The target is a STAS/SEC14 domain-containing protein from Bdellovibrionota.

Target sequence: MISVKEIESNIFEVEITSPRETNDETTFLDLLDDLIARNYFGLIFSTEGKAGFSPEAKKEMSTWFKKNKPILKDRCVGFARVNTSQSKAARFTSKAMKLAMPCPYHVVTNNEDAREWLLNLLSTYEK

Starting nanobody, numbered sequentially along its chain: EVQLVESGGGLVQPGGSLTLSCAASGSTSNIDVMAWYRQAPGKKRELVAGISVGGTTYYMDSVKGRFTISRDNAKNSVYLQMNSLRAEDTAVYYCAANVWSGSFRRYWGQGTLVTVSS

Predicted starting complex, target first:
């Protein structure tokens, strides 16, 4: 199941929970296409346990991010990943993602910290 | 519910021009982004251009400088002016509208065929 809500103007929280629904991955990709047509946006992304995307969808998302690097650099205020687990693998992946992302990228353990981080970035963002 | 109706597709020579139109009807008050997608035979549907209710635009790289998206918010309509058309622009073009009403939902038109051939 995918849940999407706008917590501030153009700042979106996305949560993926079990059980997964057939259209969860398509809905997320459609949302990404919506966001790049906006003058700016911020994203908070979290998954419950093993409710992550399929390998095929991860490949499609990777292709999407590569294709849209310039617009992400210009319009993405920040991308926060909520991960309640702080394993060594998760910390290593977060460092790699931070280097690869064309926009500010941060991993936090709860949604409140993600919101605080993004709202701070938004306060200095030139709209 | 939102219904989308595309028009303006057809056969055109390379270097030619077409204007696609799409009109939205039904519960249109919460439409934000409107967009054009295309799907060539054997390929996945891809985003061509998008426009927000505030007029901010997106274009895929291969159409920048050739295609122009515009909208008329009063008519709930979106347009795609396609210039300098190439064979690789041949596809079924779909209008899409994104609605934010408690949740995110996307609506699709039935598509209009554009064929670029000499």
């Amino acid at each position: 199941m995918i849940s999407v809500k706008e917590i501030e103007s153009n700042i979106f929280e996305v949560e993926i929970t079990s059980p997964r629904e057939t259209n969860d991955e398509t809905t997320f990709l459609d949302l990404l296409d919506d966001l790049i047509a906006r003058n700016y946006f911020g994203l908070i992304f979290s998954t419950e346990g093993k409710a992550g995307f399929s390998p095929e969808a991860k490949k499609e998302m990777s292709t999407w991010f590569k294709k849209n690097k310039p617009i992400l650099k210009d319009r993405c205020v920040g991308f926060a990943r909520v991960n309640t687990s702080q394993s060594k693998a998760a910390r290593f992946t977060s460092k790699a993602m931070k280097l690869a992302m064309p926009c500010p990228y941060h991993v936090v353990t709860n949604n409140e910290d993600a919101r605080e981080w993004l709202l701070n970035l938004l306060s200095t963002y030139e709209k | 519910e939102v219904q989308l109706v595309e028009s303006g597709g057809g056969l055109v020579q390379p270097g030619g021009s077409l204007t696609l139109s799409c009109a939205a009807s039904g519960s249109t008050s919460n439409i934000d982004v409107m967009a054009w997608y295309r799907q060539a035979p054997g390929k996945k549907r891809e985003l061509v251009a998008g426009i927000s209710v505030g007029g901010t635009t997106y274009y895929m790289d291969s159409v920048k400088g050739r295609f122009t998206i515009s909208r008329d918010n009063a008519k709930n309509s979106v347009y795609l002016q396609m210039n300098s058309l190439r064979a690789e622009d041949t596809a079924v073009y779909y209008c899409a509208a994104n609605v934010w009403s408690g949740s995110f939902r996307r609506y699709w038109g039935q598509g209009t065929l554009v064929t670029v051939s000499s």

All structures and binding effects described here are computed predictions rather than measurements.

## Step 1: Two CDR3 aromatics

Problem: The binder's W100 rests against target V4, F12 and L31, and its F104 against D30, L31 and D34. What happens with W to R at position 100 and F to I at position 104?

Solution: The pair is predicted to destabilize the complex severely, and no reliable binding arrangement emerges. Putting a charge on a hydrophobic patch is a plausible cause, though the two substitutions are not separated.

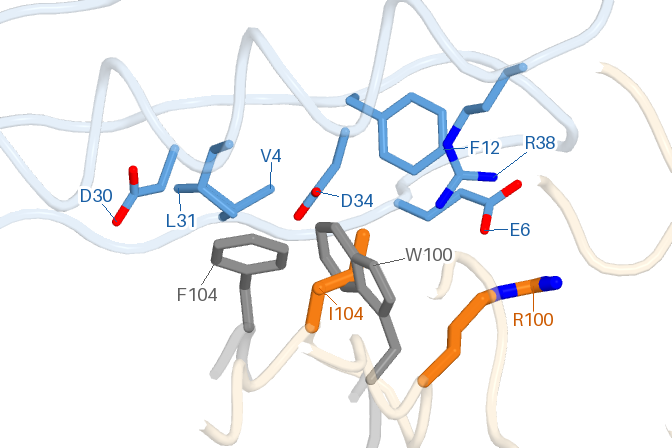
Positions 100 (W to R) and 104 (F to I), with old side chains gray, new ones orange, and target residues including V4, F12 and L31 blue. Throughout, dashed lines are the polar contacts of just the one model drawn; the text counts only contacts that most of the models share.

## Step 2: Arginine 106

Problem: In CDR3, R106 lies along target D30, forming a salt bridge with its side chain and a hydrogen bond to its backbone. What does R to T at position 106 do?

Solution: Strong destabilization is predicted, with no dependable placement of the binder. Threonine is short and neutral, so it probably cannot replace arginine's reach or charge.

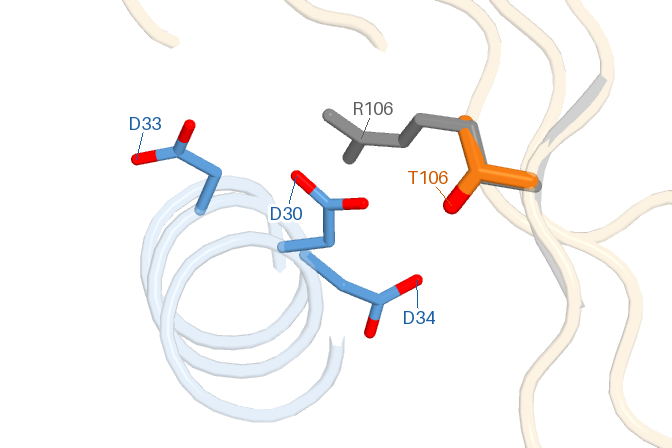
R to T at position 106, overlaid on the parent's pose near target D30, D33 and D34.

## Step 3: A ring in CDR2

Problem: The binder's S52 only grazes target A37. How does S to F at position 52 fare?

Solution: It is predicted to destabilize the complex greatly, leaving the binding geometry uncertain. A light contact need not mean spare room, and the ring may crowd the target.

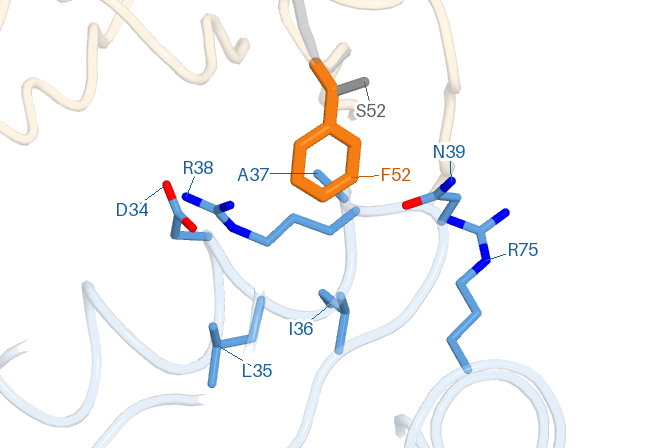
S to F at position 52, overlaid on the parent's pose near target A37, R38 and N39.

## Step 4: Two polar groups

Problem: The binder's Y58 leans on target I36 and A37 and hydrogen-bonds to N68, while its N98 touches and hydrogen-bonds to target D34. What follows from Y to F at position 58 and N to I at position 98?

Solution: Together they are predicted to destabilize the complex sharply, and no convincing pose forms. Both remove hydrogen-bonding groups, which may leave polar target atoms without partners, but either could dominate.

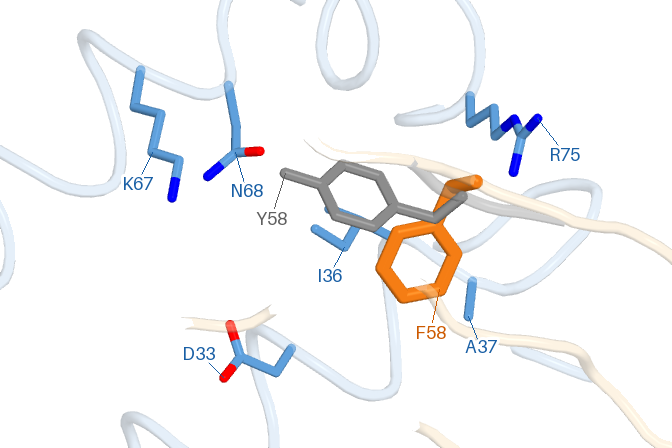
Y to F at position 58, overlaid on the parent's pose near target I36, A37 and N68.

## Step 5: Acids in CDR1 and CDR2

Problem: The binder's D32 forms a salt bridge with target R38, and its S52 brushes A37. What about D to E at position 32 with S to D at position 52?

Solution: The prediction is a much less stable complex, with no trustworthy contacts to inspect. The longer acid might fit poorly, or a charge at 52 might be costly to bury.

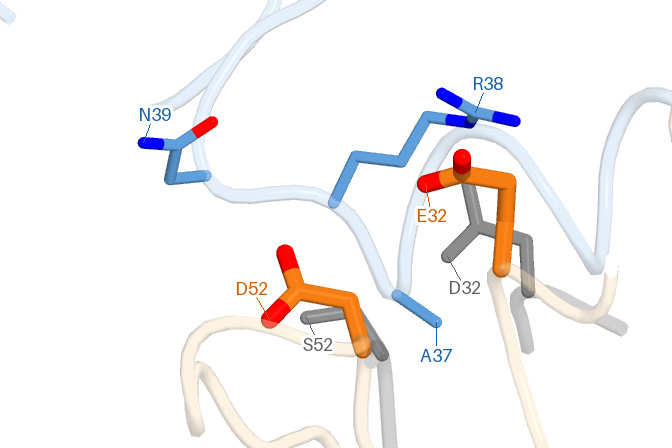
D to E at position 32 and S to D at position 52, with target A37, R38 and N39.

## Step 6: Threonine and arginine

Problem: In CDR1, V33 sits against target D34 and A37, and the binder's S52 also skims A37. What comes of V to T at position 33 and S to R at position 52?

Solution: This variant is predicted to destabilize the complex. T33 gains a hydrogen bond to target D34, but R52 presses against the like-charged target R38. The binder also loses T56's contact with R38 and the hydrogen bonds from T57 to R75 and Y58 to N68, suggesting that repulsion shifts CDR2.

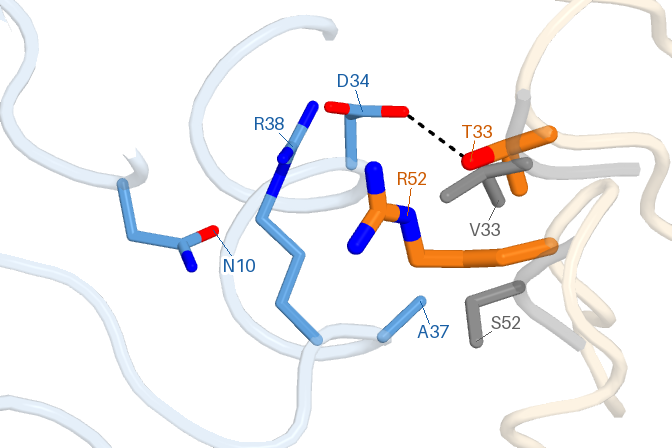
V to T at position 33 and S to R at position 52, with target D34, A37 and R38.

## Step 7: Positions 54 and 99

Problem: Neither G54 in CDR2 nor V99 in CDR3 touches the target consistently. What is the effect of G to D at position 54 and V to Q at position 99?

Solution: The pair is predicted to stabilize the complex, and both substitutions enter the parent, which until now is the starting design. D54 lightly touches target N39, while Q99 makes no lasting contact. These contacts do not explain the gain, and neither substitution can be credited alone.

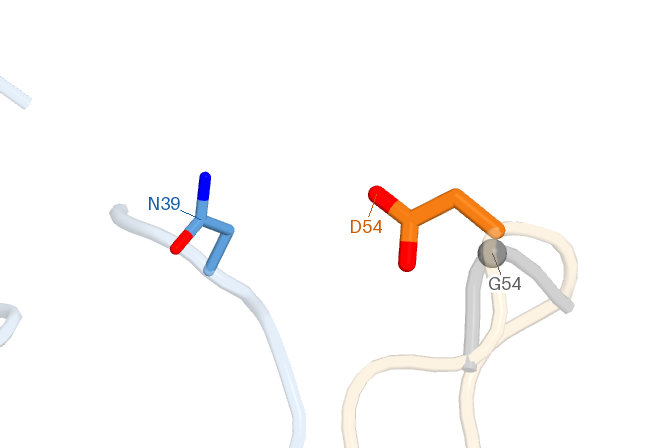
G to D at position 54, with target N39.

## Step 8: Tyrosine 58

Problem: In the new parent, Y58 lies against target I36, A37 and I71. How does the complex respond to Y to S at position 58?

Solution: A large loss of stability is predicted, and the binder finds no clear docking position. Serine keeps a hydroxyl but is probably too small to cover this hydrophobic surface.

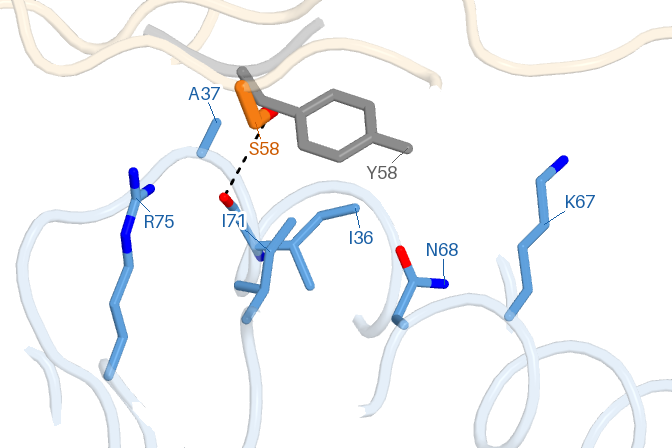
Y to S at position 58, with target I36, A37, N68 and I71.

## Step 9: Moving a glycine

Problem: The binder's G102 grazes target V4, and its F104 contacts V4, D30, L31 and D34. What do G to R at position 102 and F to G at position 104 do?

Solution: Predicted stability is about unchanged, and the parent stays. Neither new residue holds a steady contact, but the binder's V33 now meets target R38, D54 hydrogen-bonds to N39, and W100 reaches T27. These gains may offset the missing ring. That tolerance hints that losing W100 is the larger problem in step 1.

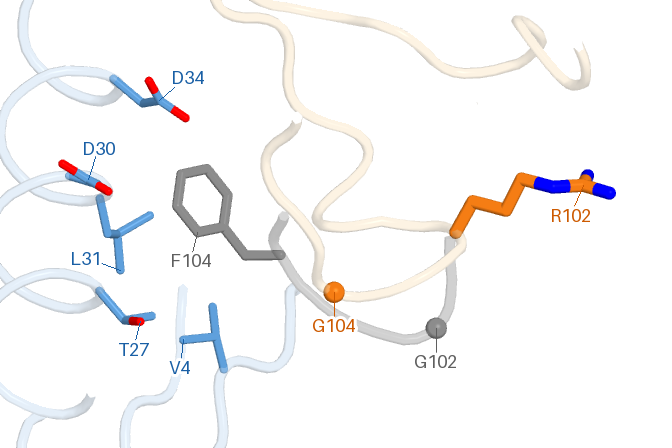
G to R at position 102 and F to G at position 104, with target V4, D30, L31 and D34.

## Step 10: Histidine and lysine

Problem: The binder's V33 nestles against target D34 and A37, while its S103 just reaches V4. What results from V to H at position 33 and S to K at position 103?

Solution: The combination is predicted to destabilize the complex heavily, with no well-defined pose. Histidine may be too bulky for the valine's place, although the lysine could also contribute.

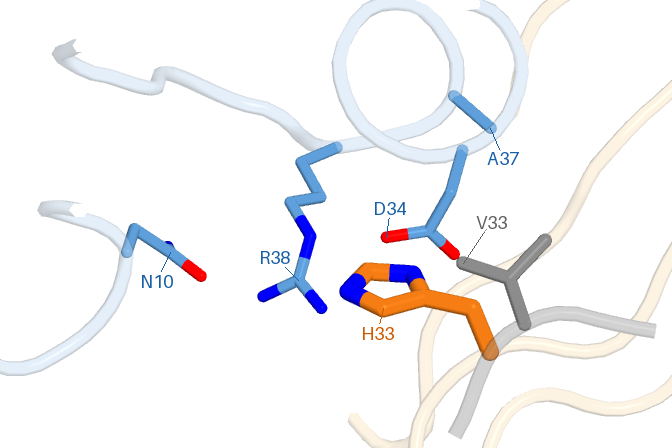
V to H at position 33, with target D34, A37 and R38.

## Step 11: Aspartate 32

Problem: The binder's D32 pairs its charge with target R38. What happens with D to L at position 32?

Solution: The substitution is predicted to leave stability roughly the same, and it is not carried forward. L32 makes only glancing contact with R38. The salt bridge seems to add little, perhaps because water competes for both charges.

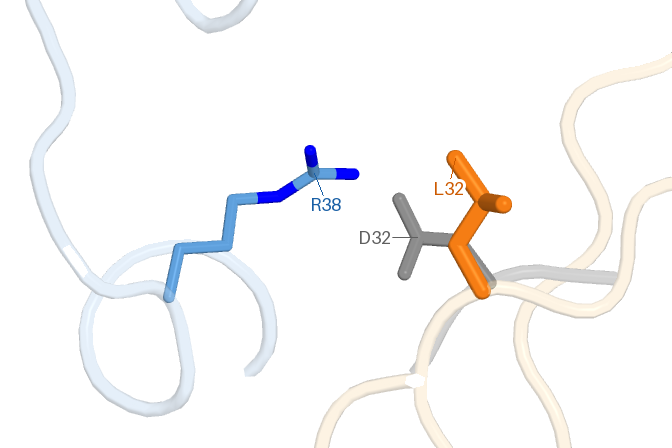
D to L at position 32, with target R38.

## Step 12: Threonine 57

Problem: In CDR2, T57 hydrogen-bonds through its backbone to target R75. Does T to D at position 57 matter?

Solution: It is predicted to destabilize the complex strongly. D57 keeps the same backbone bond, so the contacts do not explain the result. The added charge, or a change in local backbone preference, may be responsible.

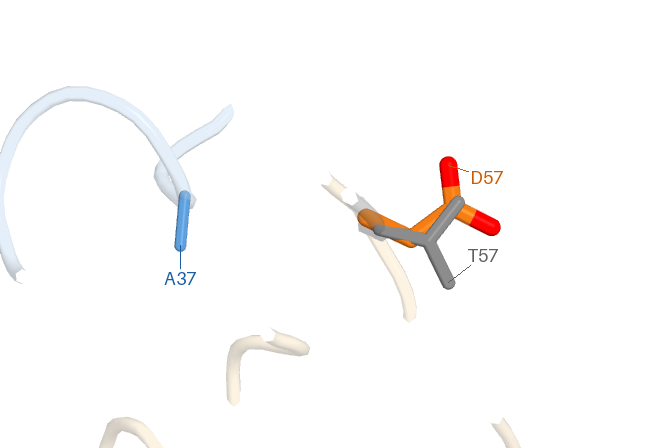
T to D at position 57, with target A37.

## Step 13: Positions 52 and 56

Problem: The binder's S52 lightly contacts target A37, and its T56 rests on R38 and N39. How do S to T at position 52 and T to E at position 56 fare?

Solution: Severe destabilization is predicted, and the binder's placement becomes unreliable. An acid near target R38 looks attractive, but fit at either position may matter more than charge pairing.

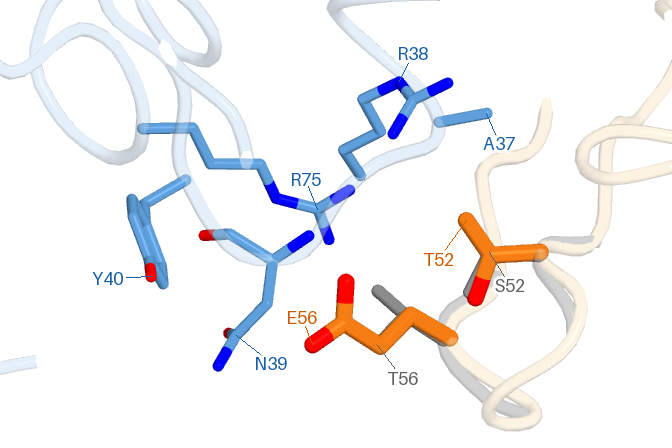
S to T at position 52 and T to E at position 56, overlaid on the parent's pose near target A37, R38 and N39.

## Step 14: The ring at 104

Problem: The binder's F104 lies across target V4, D30, L31 and D34. What does F to W at position 104 do?

Solution: It is predicted to stabilize the complex and joins the parent. W104 keeps those contacts, adds target T27 and hydrogen-bonds to D34. Nearby, the binder's W100 trades target L31 for E6, and its R106 moves its salt bridge from D30 to D34. Although step 9 suggests a ring here is dispensable, tryptophan's broad face and NH donor probably suit this partly hydrophobic, partly acidic surface.

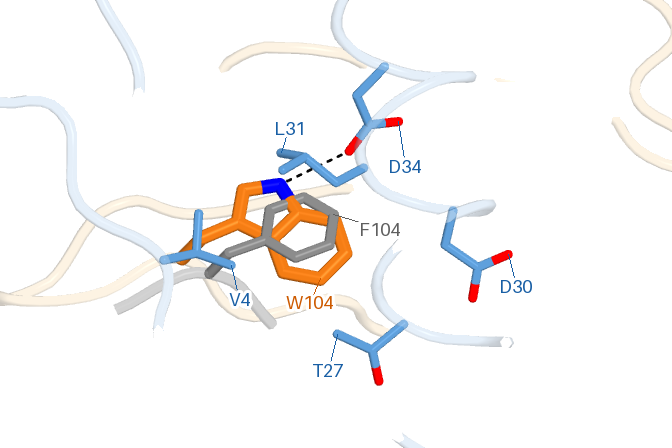
F to W at position 104, with target V4, T27, D30, L31 and D34.

## Step 15: Two small CDR2 residues

Problem: The binder's G50 and S52 both skim target A37. What follows from G to M at position 50 and S to G at position 52?

Solution: The pair is predicted to destabilize the complex greatly, with no credible binding mode, so the parent stands. Methionine may crowd the target helix, or glycine may loosen the loop.

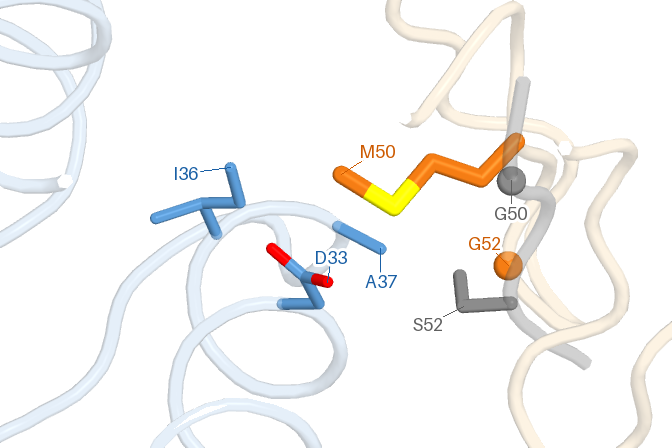
G to M at position 50 and S to G at position 52, with target D33, I36 and A37.

## What this target wants

The best design carries G to D at position 54, V to Q at position 99 and F to W at position 104. Its complex is predicted to be far more stable than the starting one, with a confidently modelled interface.

Final sequence: EVQLVESGGGLVQPGGSLTLSCAASGSTSNIDVMAWYRQAPGKKRELVAGISVDGTTYYMDSVKGRFTISRDNAKNSVYLQMNSLRAEDTAVYYCAANQWSGSWRRYWGQGTLVTVSS

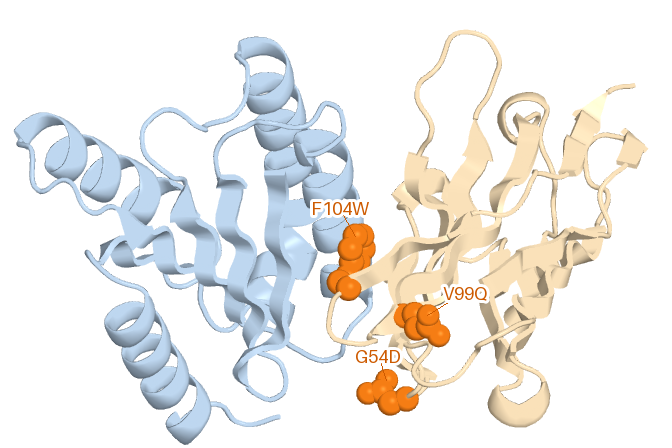
The final complex, with the target pale blue, the binder pale orange and side chains that differ from the start as orange spheres.

The predictions favor large aromatics in CDR3: W100 over the target's strand residues V4, K5, E6 and F12, and W104 between V4 and the helix bearing T27 to D34. That helix's acids suit hydrogen-bond donors and positive charge, supplied by the binder's N98, W104 and R106. Framework Y37 and L47 meet target D33, and K44 pairs with E60, though these positions go untested.

Around target I36 and A37, the predictions favor tyrosine at binder position 58 and compact residues at 33, 50 and 52, with threonines kept at 56 and 57. Every variant that replaces S52 fares worse, although only phenylalanine is tested alone. The charge at binder position 32 appears optional.

The substitutions most clearly disfavored are a bulky ring at 52, an acid at 57, a small side chain at 58 and a short, neutral one at 106. Paired substitutions also caution against charge at 100 and against stripping the polar groups from 58 and 98 together.